Designing an antibody Fv against a Rhodopirellula baltica protein

The surface covered by the antibody was a patch of short strands and loops on the polysaccharide export protein N-terminal domain-containing protein from Rhodopirellula baltica. It mixed hydrophobic side chains with polar and charged groups and exposed backbone. All structures and outcomes described here were model predictions, and none was checked by experiment.

Target sequence: MQPDDVLLVESSTDPDSINRRATVLADGVITLPAVGNMPVSGKSLPAVDQALTKAYQKSHANPGIQVYRADVSAPHDW

Starting antibody: VH: EVQLVQSGPELKKPGASVKVSCKASGYTSTDAYVNWVRQAPGQGLEWMGWIDVGTSETTYADDFKGRFVFSLDTSVSTAYLQISSLKAEDTAVYYCERVSTPVNWGQGTLVTVSS VL: DIQVTQSPSSLSASVGDRVTITCITSTDDDPHINWYQQKPGKVPKLLISGATNLLPGVPSRFSGSGSGTDFTLTISSLQPEDVATYYCLQWHENLATFGQGTKVEIK

Computed backbone of the complex, before any changes:
Amino acid sequence: MQPDDVLLVESSTDPDSINRRATVLADGVITLPAVGNMPVSGKSLPAVDQALTKAYQKSHANPGIQVYRADVSAPHDW
Amino acid sequence: EVQLVQSGPELKKPGASVKVSCKASGYTSTDAYVNWVRQAPGQGLEWMGWIDVGTSETTYADDFKGRFVFSLDTSVSTAYLQISSLKAEDTAVYYCERVSTPVNWGQGTLVTVSS
Amino acid sequence: DIQVTQSPSSLSASVGDRVTITCITSTDDDPHINWYQQKPGKVPKLLISGATNLLPGVPSRFSGSGSGTDFTLTISSLQPEDVATYYCLQWHENLATFGQGTKVEIK
Repeated sequence: MQPDDVLLVESSTDPDSINRRATVLADGVITLPAVGNMPVSGKSLPAVDQALTKAYQKSHANPGIQVYRADVSAPHDW
Repeated sequence: EVQLVQSGPELKKPGASVKVSCKASGYTSTDAYVNWVRQAPGQGLEWMGWIDVGTSETTYADDFKGRFVFSLDTSVSTAYLQISSLKAEDTAVYYCERVSTPVNWGQGTLVTVSS
Repeated sequence: DIQVTQSPSSLSASVGDRVTITCITSTDDDPHINWYQQKPGKVPKLLISGATNLLPGVPSRFSGSGSGTDFTLTISSLQPEDVATYYCLQWHENLATFGQGTKVEIK
């Protein structure tokens, strides 16, 4: 992931609270509800998914996190 | 382009409070956050914490939990730092850094705490 | 309580010299390192994000590298306008910490 990339962060178990389009900011961080700022620059999508899953597990037993890049994503209703 | 303009210098006595403002002008998005950074005279940078522009959620570094409060007024595109119970060691320049797809810095606000 | 150790605390070098500044992180768990430059009397400026990514407008003589706990900022050929204090910033989860800074001067 690099600055200006857009991530789609999805939760299968709490989409209304977690689902977000997050831009990788100039310092390599994305901002997400509850877990806050997460550094993602230089990481693969599976590594970001793992980091976000771990972060959301502090408040969600099974957050069901999936992470996609917007420029290659399948159609989303959000 | 976004510019950040901070409030002017403050001279305070110990025990007083101060509120530093950081106003963004030009285009602003909610996919952004604001860091607050302190620099005492002749010293290095200290990260104080951040506030998310979209959610107003805050996180503070351990040394800045308690007397330091971040807030937003989105109607005027302004972030605030309030410091209560000022101490002499709070004397410093306080910067706001708005991080989005560009990074912008305020010019800094000198807060002097002197008896 | 995250800690970042930066070395050296100061250095003096000639124009054209290769300058290397080191940042040791408090964790090897995939730390995210940013580098900042603060010229005398100026506000800080982000140079490098994510250890290696040069921001737009930053001269190509600046580069970043490292992995694990050891990260470096390199100036391949020091110029007079590079006189500044350089800071690394470590992100770990949602918290950040500056190193103590490295003051770079021309001898």

Heavy-chain residues carry the prefix H:, light-chain residues carry L:, and unprefixed residues belong to the target. Numbering runs sequentially along each chain and follows no antibody scheme. Each design was built from the best so far, the incumbent, and compared with it.

At the start, H:Tyr33, H:Val99, L:His32, L:Asn34, L:Leu46 and L:Ser49 surrounded the target's Asp27. H:Trp50 and L:Trp91 lay against Asn37, H:Asp31 hydrogen-bonded to Thr23, and L:Asp30 formed a salt bridge with Lys43.

Design 1 put glutamate in place of H:Ala32, aspartate in place of H:Val99 and alanine in place of L:Asp30. It scored far below the incumbent and could not be placed reliably on the target. The valine had rested against Leu25 and Asp27, so a carboxylate there may have been repelled, while alanine could not maintain the Lys43 salt bridge.

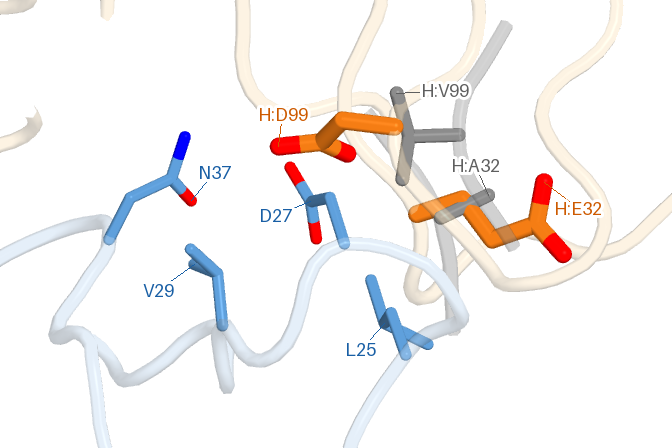
Aspartate in place of H:Val99 and glutamate in place of H:Ala32 are overlaid on the earlier pose near Leu25 and Asp27, with old side chains gray, new ones orange and target residues blue. Only one of the repeated predictions is pictured each time, with dashes for its possible hydrogen bonds; the text goes by what most predictions agree on, which may be fewer bonds.

Design 2, with threonine in place of H:Val99, phenylalanine in place of L:His32 and glycine in place of L:Asn94, was a far poorer predicted binder. No dependable complex emerged. Threonine resembles valine in shape, but its hydroxyl may have been costly to bury beside Leu25. The effects of the three substitutions could not be separated.

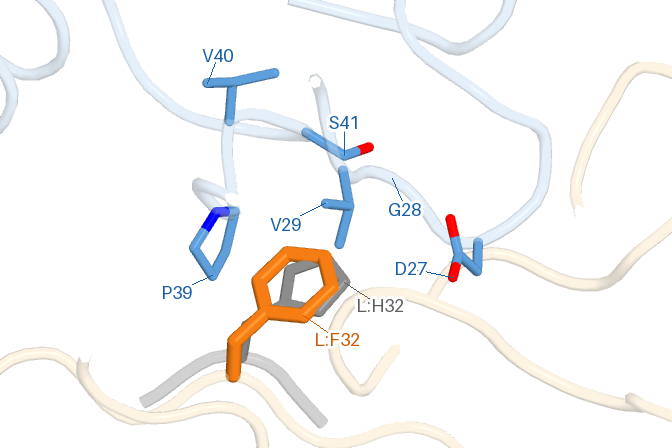
Phenylalanine in place of L:His32 is shown near Asp27, Gly28 and Pro39.

Design 3 carried glutamine in place of H:Asp52, tryptophan in place of H:Glu57 and tyrosine in place of H:Thr101, and scored about level with the incumbent. Glutamine turned a faint contact into hydrogen bonds with Thr31, Asn37 and nearby backbone. Tryptophan traded a hydrogen bond to the Ala34 backbone for packing along Pro33 to Gly36, and tyrosine settled against Pro3, Asp4 and Ala26. The added contacts brought no evident gain, and the substitutions were not kept.

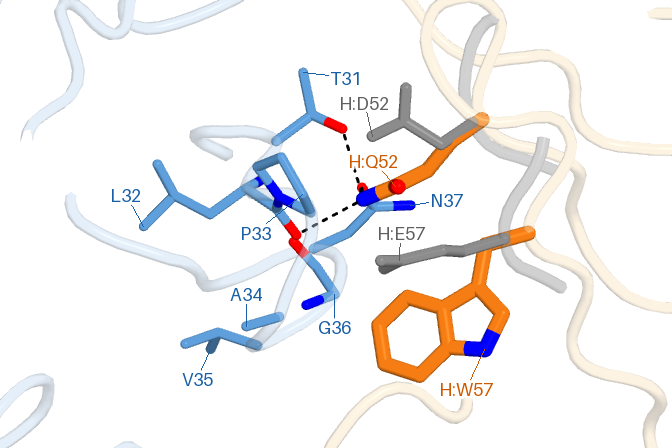
Tryptophan in place of H:Glu57 and glutamine in place of H:Asp52 are shown along Thr31 to Asn37.

In design 4, lysine in place of H:Ser100 and serine in place of L:Asp29 were predicted to be severely damaging. The binding position became uncertain. H:Ser100 had joined Ala26 through a backbone-to-backbone hydrogen bond, whereas L:Asp29 had no stable contact, so the long, charged lysine seemed the likelier cause.

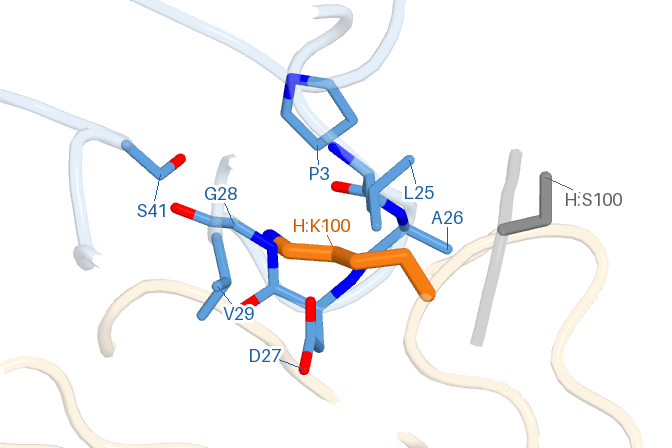
Lysine in place of H:Ser100 is overlaid on the earlier pose near Leu25, Ala26 and Asp27.

Design 5 put asparagine in place of H:Asp52 and valine in place of H:Thr101. It scored above the incumbent and replaced it. Both old residues had only grazed the target. Asparagine, which unlike aspartate can donate hydrogen bonds, now bonded to Thr31, and valine packed against Asp4 and Leu25, plausibly suiting the leucine better than a hydroxyl had. Elsewhere, L:Asn94 gained hydrogen bonds to the Val35 and Asn37 backbone, and H:Tyr33 lost its packing against Thr31.

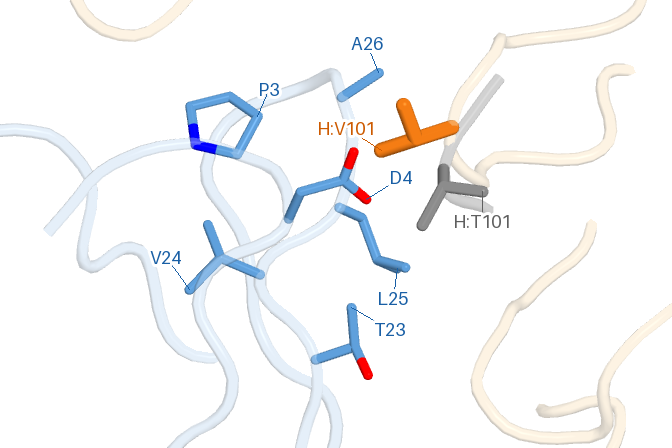
Valine in place of H:Thr101 is shown near Asp4, Leu25 and Ala26.

Design 6, with serine in place of H:Val99 and aspartate in place of L:Gly50, was far inferior by the score. Serine scarcely reached Leu25 and Asp27, the aspartate merely brushed Ser41, and L:His32 lost its hold on Asp27 and Gly28. Every polar replacement of H:Val99 had accompanied a large drop, suggesting a need for nonpolar packing, although none was tested alone.

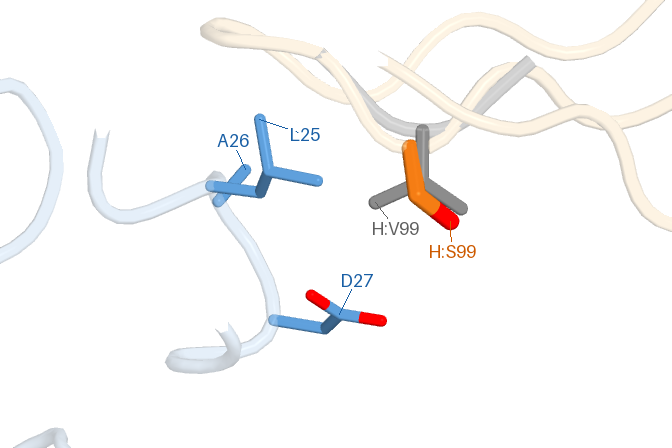
Serine in place of H:Val99 is shown beside Leu25, Ala26 and Asp27.

Design 7 had only glycine in place of L:Asn94. It was a better predicted binder and became the incumbent. Glycine gave up the hydrogen bonds to Val35 and Asn37 and the packing against Gly36, while H:Tyr33 regained Thr31. The contacts did not readily explain the gain, though glycine may have relaxed the loop. Its presence in design 2 was probably not the cause of that drop.

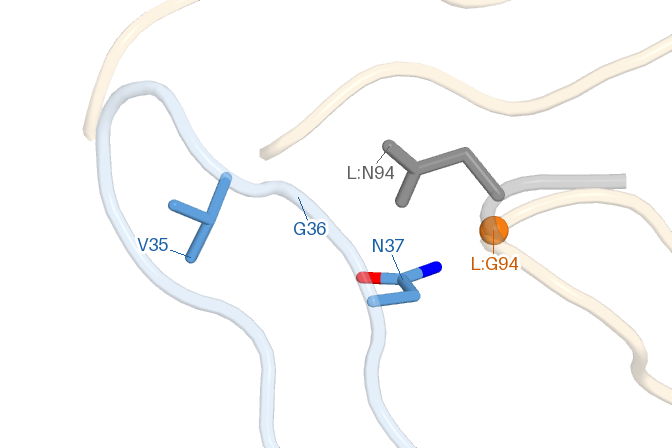
Glycine in place of L:Asn94 is shown near Val35, Gly36 and Asn37.

Design 8 combined lysine in place of H:Tyr33, methionine in place of H:Glu57 and histidine in place of L:Gly94, and scored far below the incumbent. With no trustworthy complex to inspect, the cause was unclear. It removed the favorable glycine, the glutamate bonded to the Ala34 backbone, and a tyrosine that had spanned Leu25, Thr31 and Asn37 while hydrogen-bonding to Asp27.

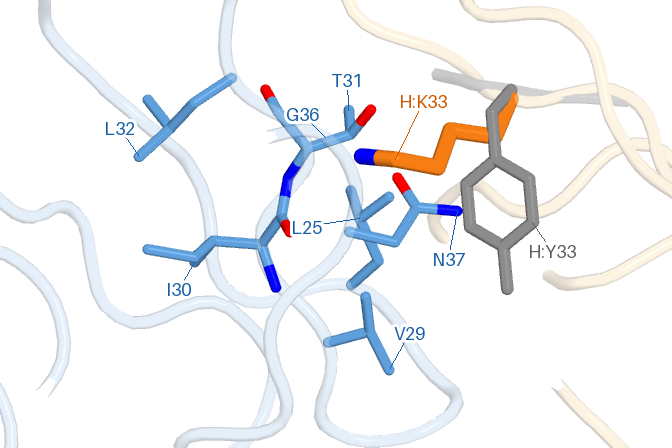
Lysine in place of H:Tyr33 is overlaid on the earlier pose near Leu25, Thr31 and Asn37.

Design 9 combined glutamate in place of H:Asp31, glutamate in place of H:Pro102 and phenylalanine in place of L:His32. Superior by the score, it became the incumbent. The longer H:Glu31 kept the Thr23 hydrogen bonds and reached Ala22, while H:Glu102, like the proline, only skimmed Ala26. Phenylalanine lost histidine's bond to the Asp27 backbone but covered Ser41 as well as Gly28 and Pro39. H:Tyr33 loosened from Thr31, and H:Val101 from Asp4. No single substitution could be credited.

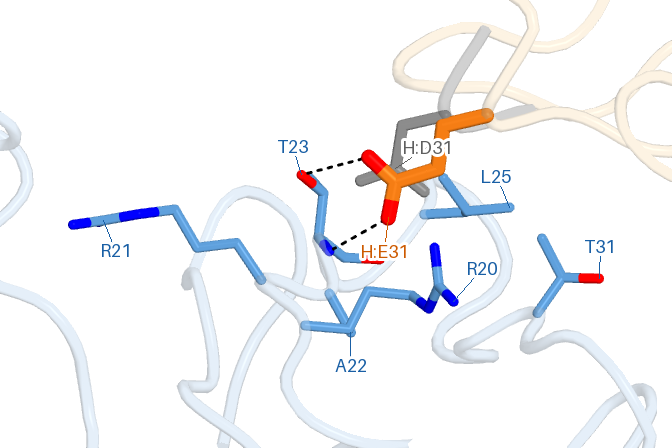
Glutamate in place of H:Asp31 is shown near Arg21, Ala22 and Thr23.

Design 10, with lysine in place of H:Tyr33, threonine in place of H:Trp50 and lysine in place of L:Phe32, was a poorer predicted binder. H:Lys33 formed a salt bridge with Asp27, but threonine lost tryptophan's packing against Gly36 and Asn37, and L:Lys32 left the Pro39 patch for Lys43. The new charge pair apparently could not make up for the lost aromatic surfaces.

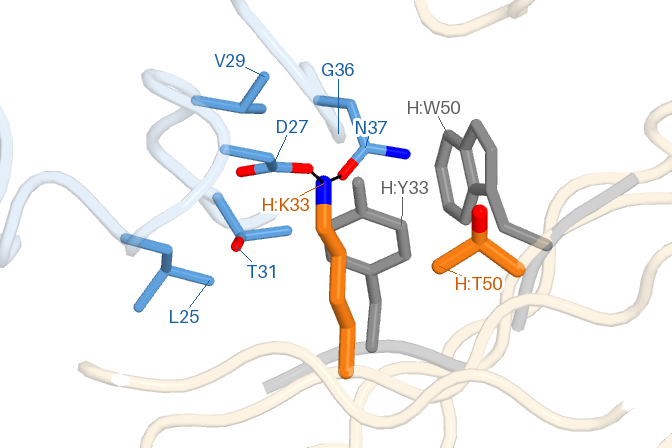
Lysine in place of H:Tyr33 and threonine in place of H:Trp50 are shown near Asp27, Gly36 and Asn37.

In design 11, aspartate in place of both H:Tyr33 and H:Ser100 was predicted to be strongly damaging. H:Asp33 hydrogen-bonded to Thr31 and Asn37 but abandoned Leu25 and Asp27, and L:Trp91 slipped off Pro39. H:Asp100 kept the backbone bond to Ala26. Losing the ring and adding negative charge near Asp27 were both plausible causes.

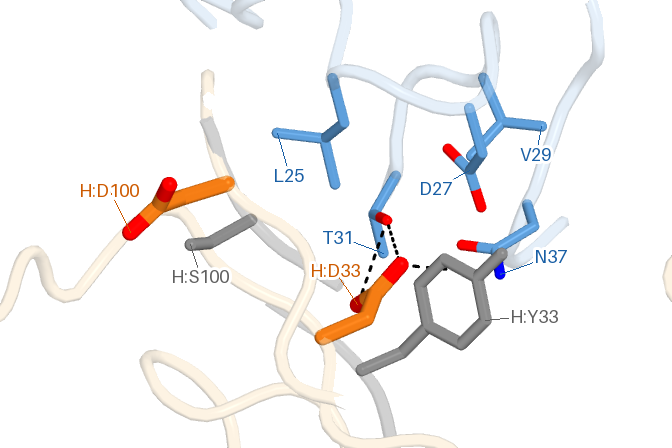
Aspartates in place of H:Tyr33 and H:Ser100 are shown near Leu25, Asp27 and Thr31.

Design 12 put aspartate in place of H:Glu31 and serine in place of L:Gly94, and scored below the incumbent. The shorter acid kept its hydrogen bonds but no longer packed against Ala22 and Thr23. Serine bonded to the Val35 and Asn37 backbone much as asparagine had, again suggesting that those bonds were worth less than having glycine there.

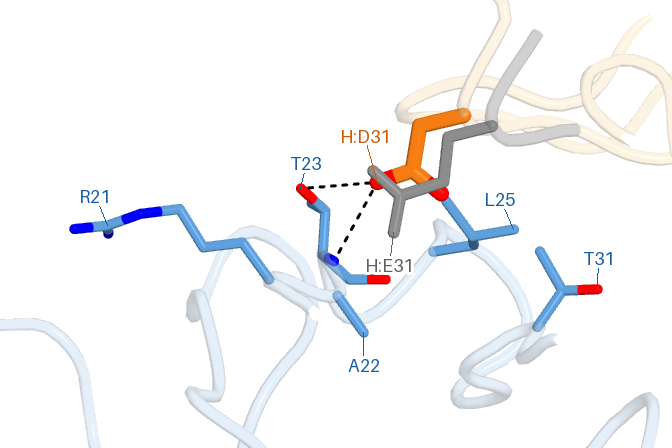
Aspartate in place of H:Glu31 is shown near Ala22 and Thr23.

In design 13, tyrosine in place of L:Phe32 was predicted to be tolerated without gain, so the incumbent stayed. The ring kept its packing and its hydroxyl bonded to the Asp27 backbone, but L:Asn34 lost its own bond to that backbone, perhaps an even exchange.

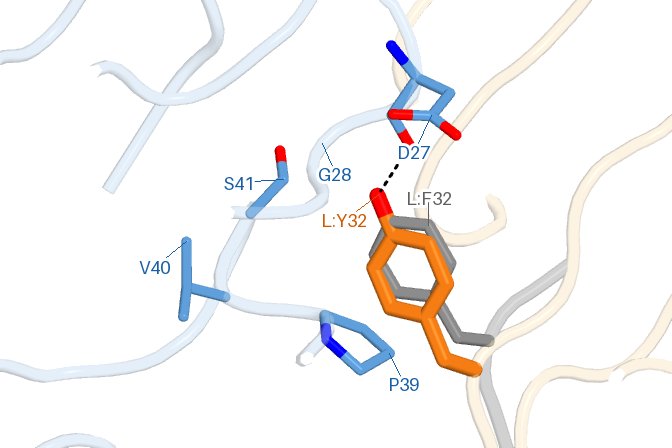
Tyrosine in place of L:Phe32 is shown near Asp27, Pro39 and Ser41.

Design 14 carried threonine in place of H:Val101, histidine in place of L:Phe32 and arginine in place of L:Asn53. It roughly tied with the incumbent and was not kept. Threonine touched the target as lightly as valine now did, histidine exchanged Ser41 for the Asp27 backbone, and arginine reached Pro3. Unless arginine masked a loss, neither reversion mattered much.

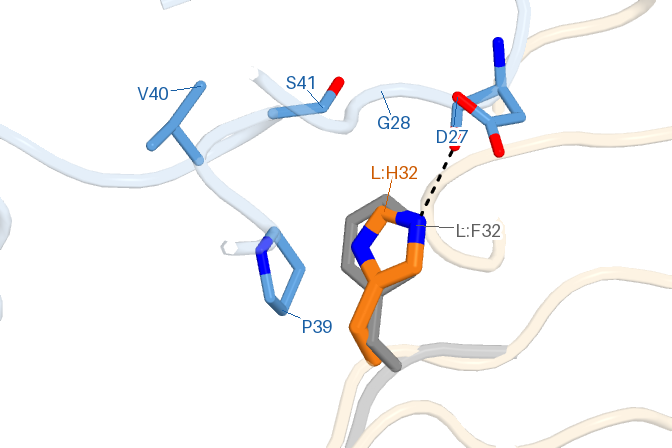
Histidine in place of L:Phe32 is shown near Asp27, Gly28 and Pro39.

Design 15, with threonine in place of L:Asn53, scored about the same as the incumbent, which remained. A glancing contact with Gln2 became a hydrogen bond. Such bonds at an interface's rim may add little because water competes for them.

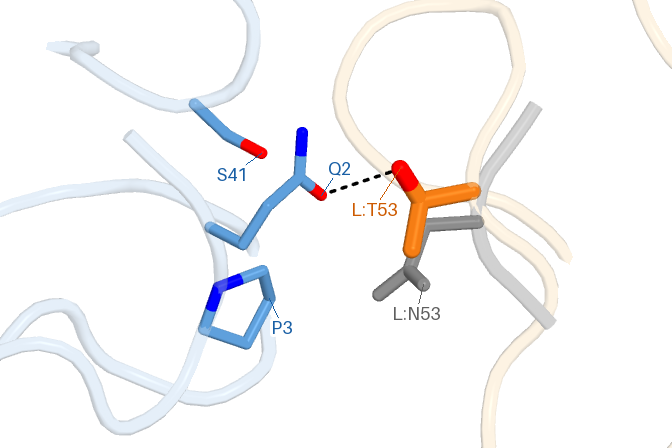
Threonine in place of L:Asn53 is shown near Gln2 and Pro3.

Design 16 paired proline in place of L:Phe32 with threonine in place of L:Asn53. It was a comparable predicted binder and was not adopted. Proline kept Pro39 and touched Lys43 instead of Gly28 and Ser41, while threonine again bonded to Gln2. The salt bridge from L:Asp30 to Lys43 disappeared, suggesting that it was dispensable.

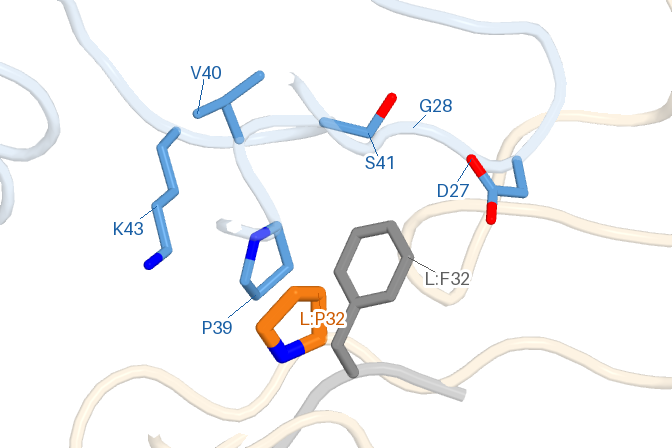
Proline in place of L:Phe32 is shown near Pro39 and Lys43.

Design 17 put glycine in place of H:Ala32 and lysine in place of L:Ser49, and was far inferior by the score. Glycine, like alanine, made little contact. Lysine lay against Pro3 and Asp27 without forming a salt bridge, and the heavy chain lost packing against Ala22 and Pro33. The bulkier framework residue may have shifted the antibody, or glycine may have loosened its loop. A new salt bridge from L:Asp29 to Lys54 did not compensate.

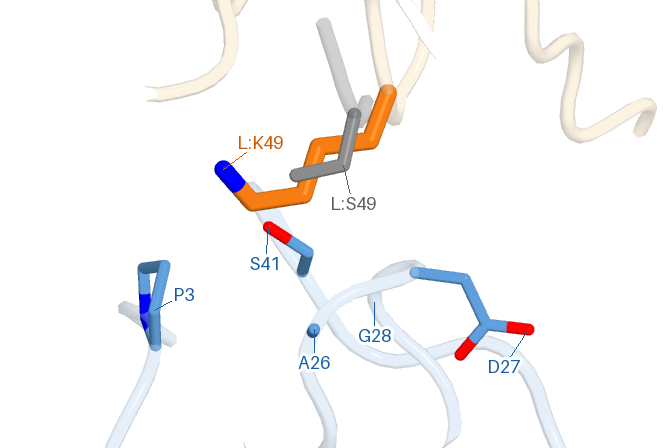
Lysine in place of L:Ser49 is shown near Pro3, Ala26 and Asp27.

In design 18, glycine in place of H:Ser100 and leucine in place of L:Phe32 were predicted to be tolerated, with no advantage over the incumbent. Glycine kept the Ala26 bond, which needed no side chain, and leucine covered the same residues as phenylalanine. New contacts from L:Asp30 to Lys43 and from L:Glu93 to Lys54 brought no net benefit.

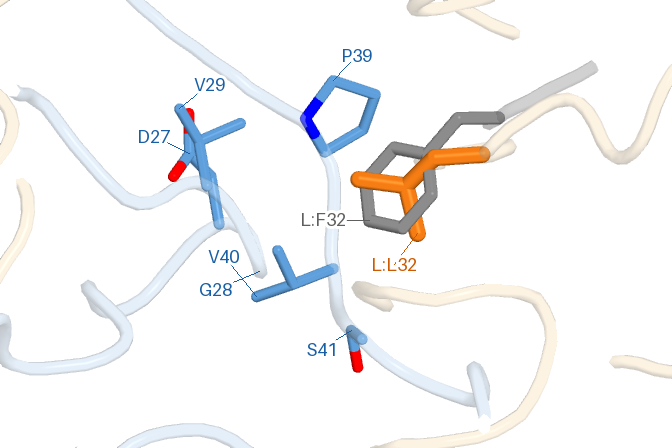
Leucine in place of L:Phe32 is shown near Gly28, Pro39 and Ser41.

Design 9 was the best overall, a far better predicted binder than the start, with a confidently modelled interface. It carried H:Glu31, H:Asn52, H:Val101, H:Glu102, L:Phe32 and L:Gly94.

Final antibody: VH: EVQLVQSGPELKKPGASVKVSCKASGYTSTEAYVNWVRQAPGQGLEWMGWINVGTSETTYADDFKGRFVFSLDTSVSTAYLQISSLKAEDTAVYYCERVSVEVNWGQGTLVTVSS VL: DIQVTQSPSSLSASVGDRVTITCITSTDDDPFINWYQQKPGKVPKLLISGATNLLPGVPSRFSGSGSGTDFTLTISSLQPEDVATYYCLQWHEGLATFGQGTKVEIK

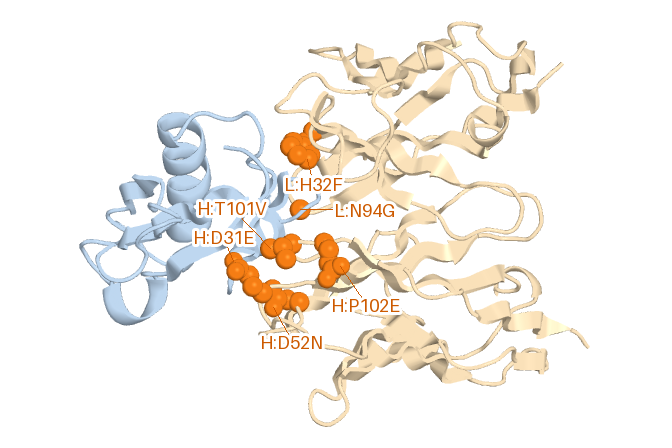
The final complex is shown with the target pale blue, the antibody pale orange and the side chains that differ from the start as orange spheres.

The predictions favored a close fit around Leu25 to Asp27, with nonpolar H:Val99, aromatic H:Tyr33, and small, uncharged residues at H:100 and L:49. The best designs also kept H:Trp50 and L:Trp91 against Asn37, a glutamate at H:31 reaching Ala22 and Thr23, and an amide at H:52 facing Thr31. Glycine at L:94 was the only improvement isolated by a single substitution, so the other preferences remained inferences. Position L:32 accepted varied rings or leucine against Pro39, and L:53 was permissive. The predictions disfavored polar replacements for H:Val99, loss of the heavy-chain aromatics, and new charges of either sign crowded near Asp27, and they did not reliably reward extra hydrogen bonds or salt bridges.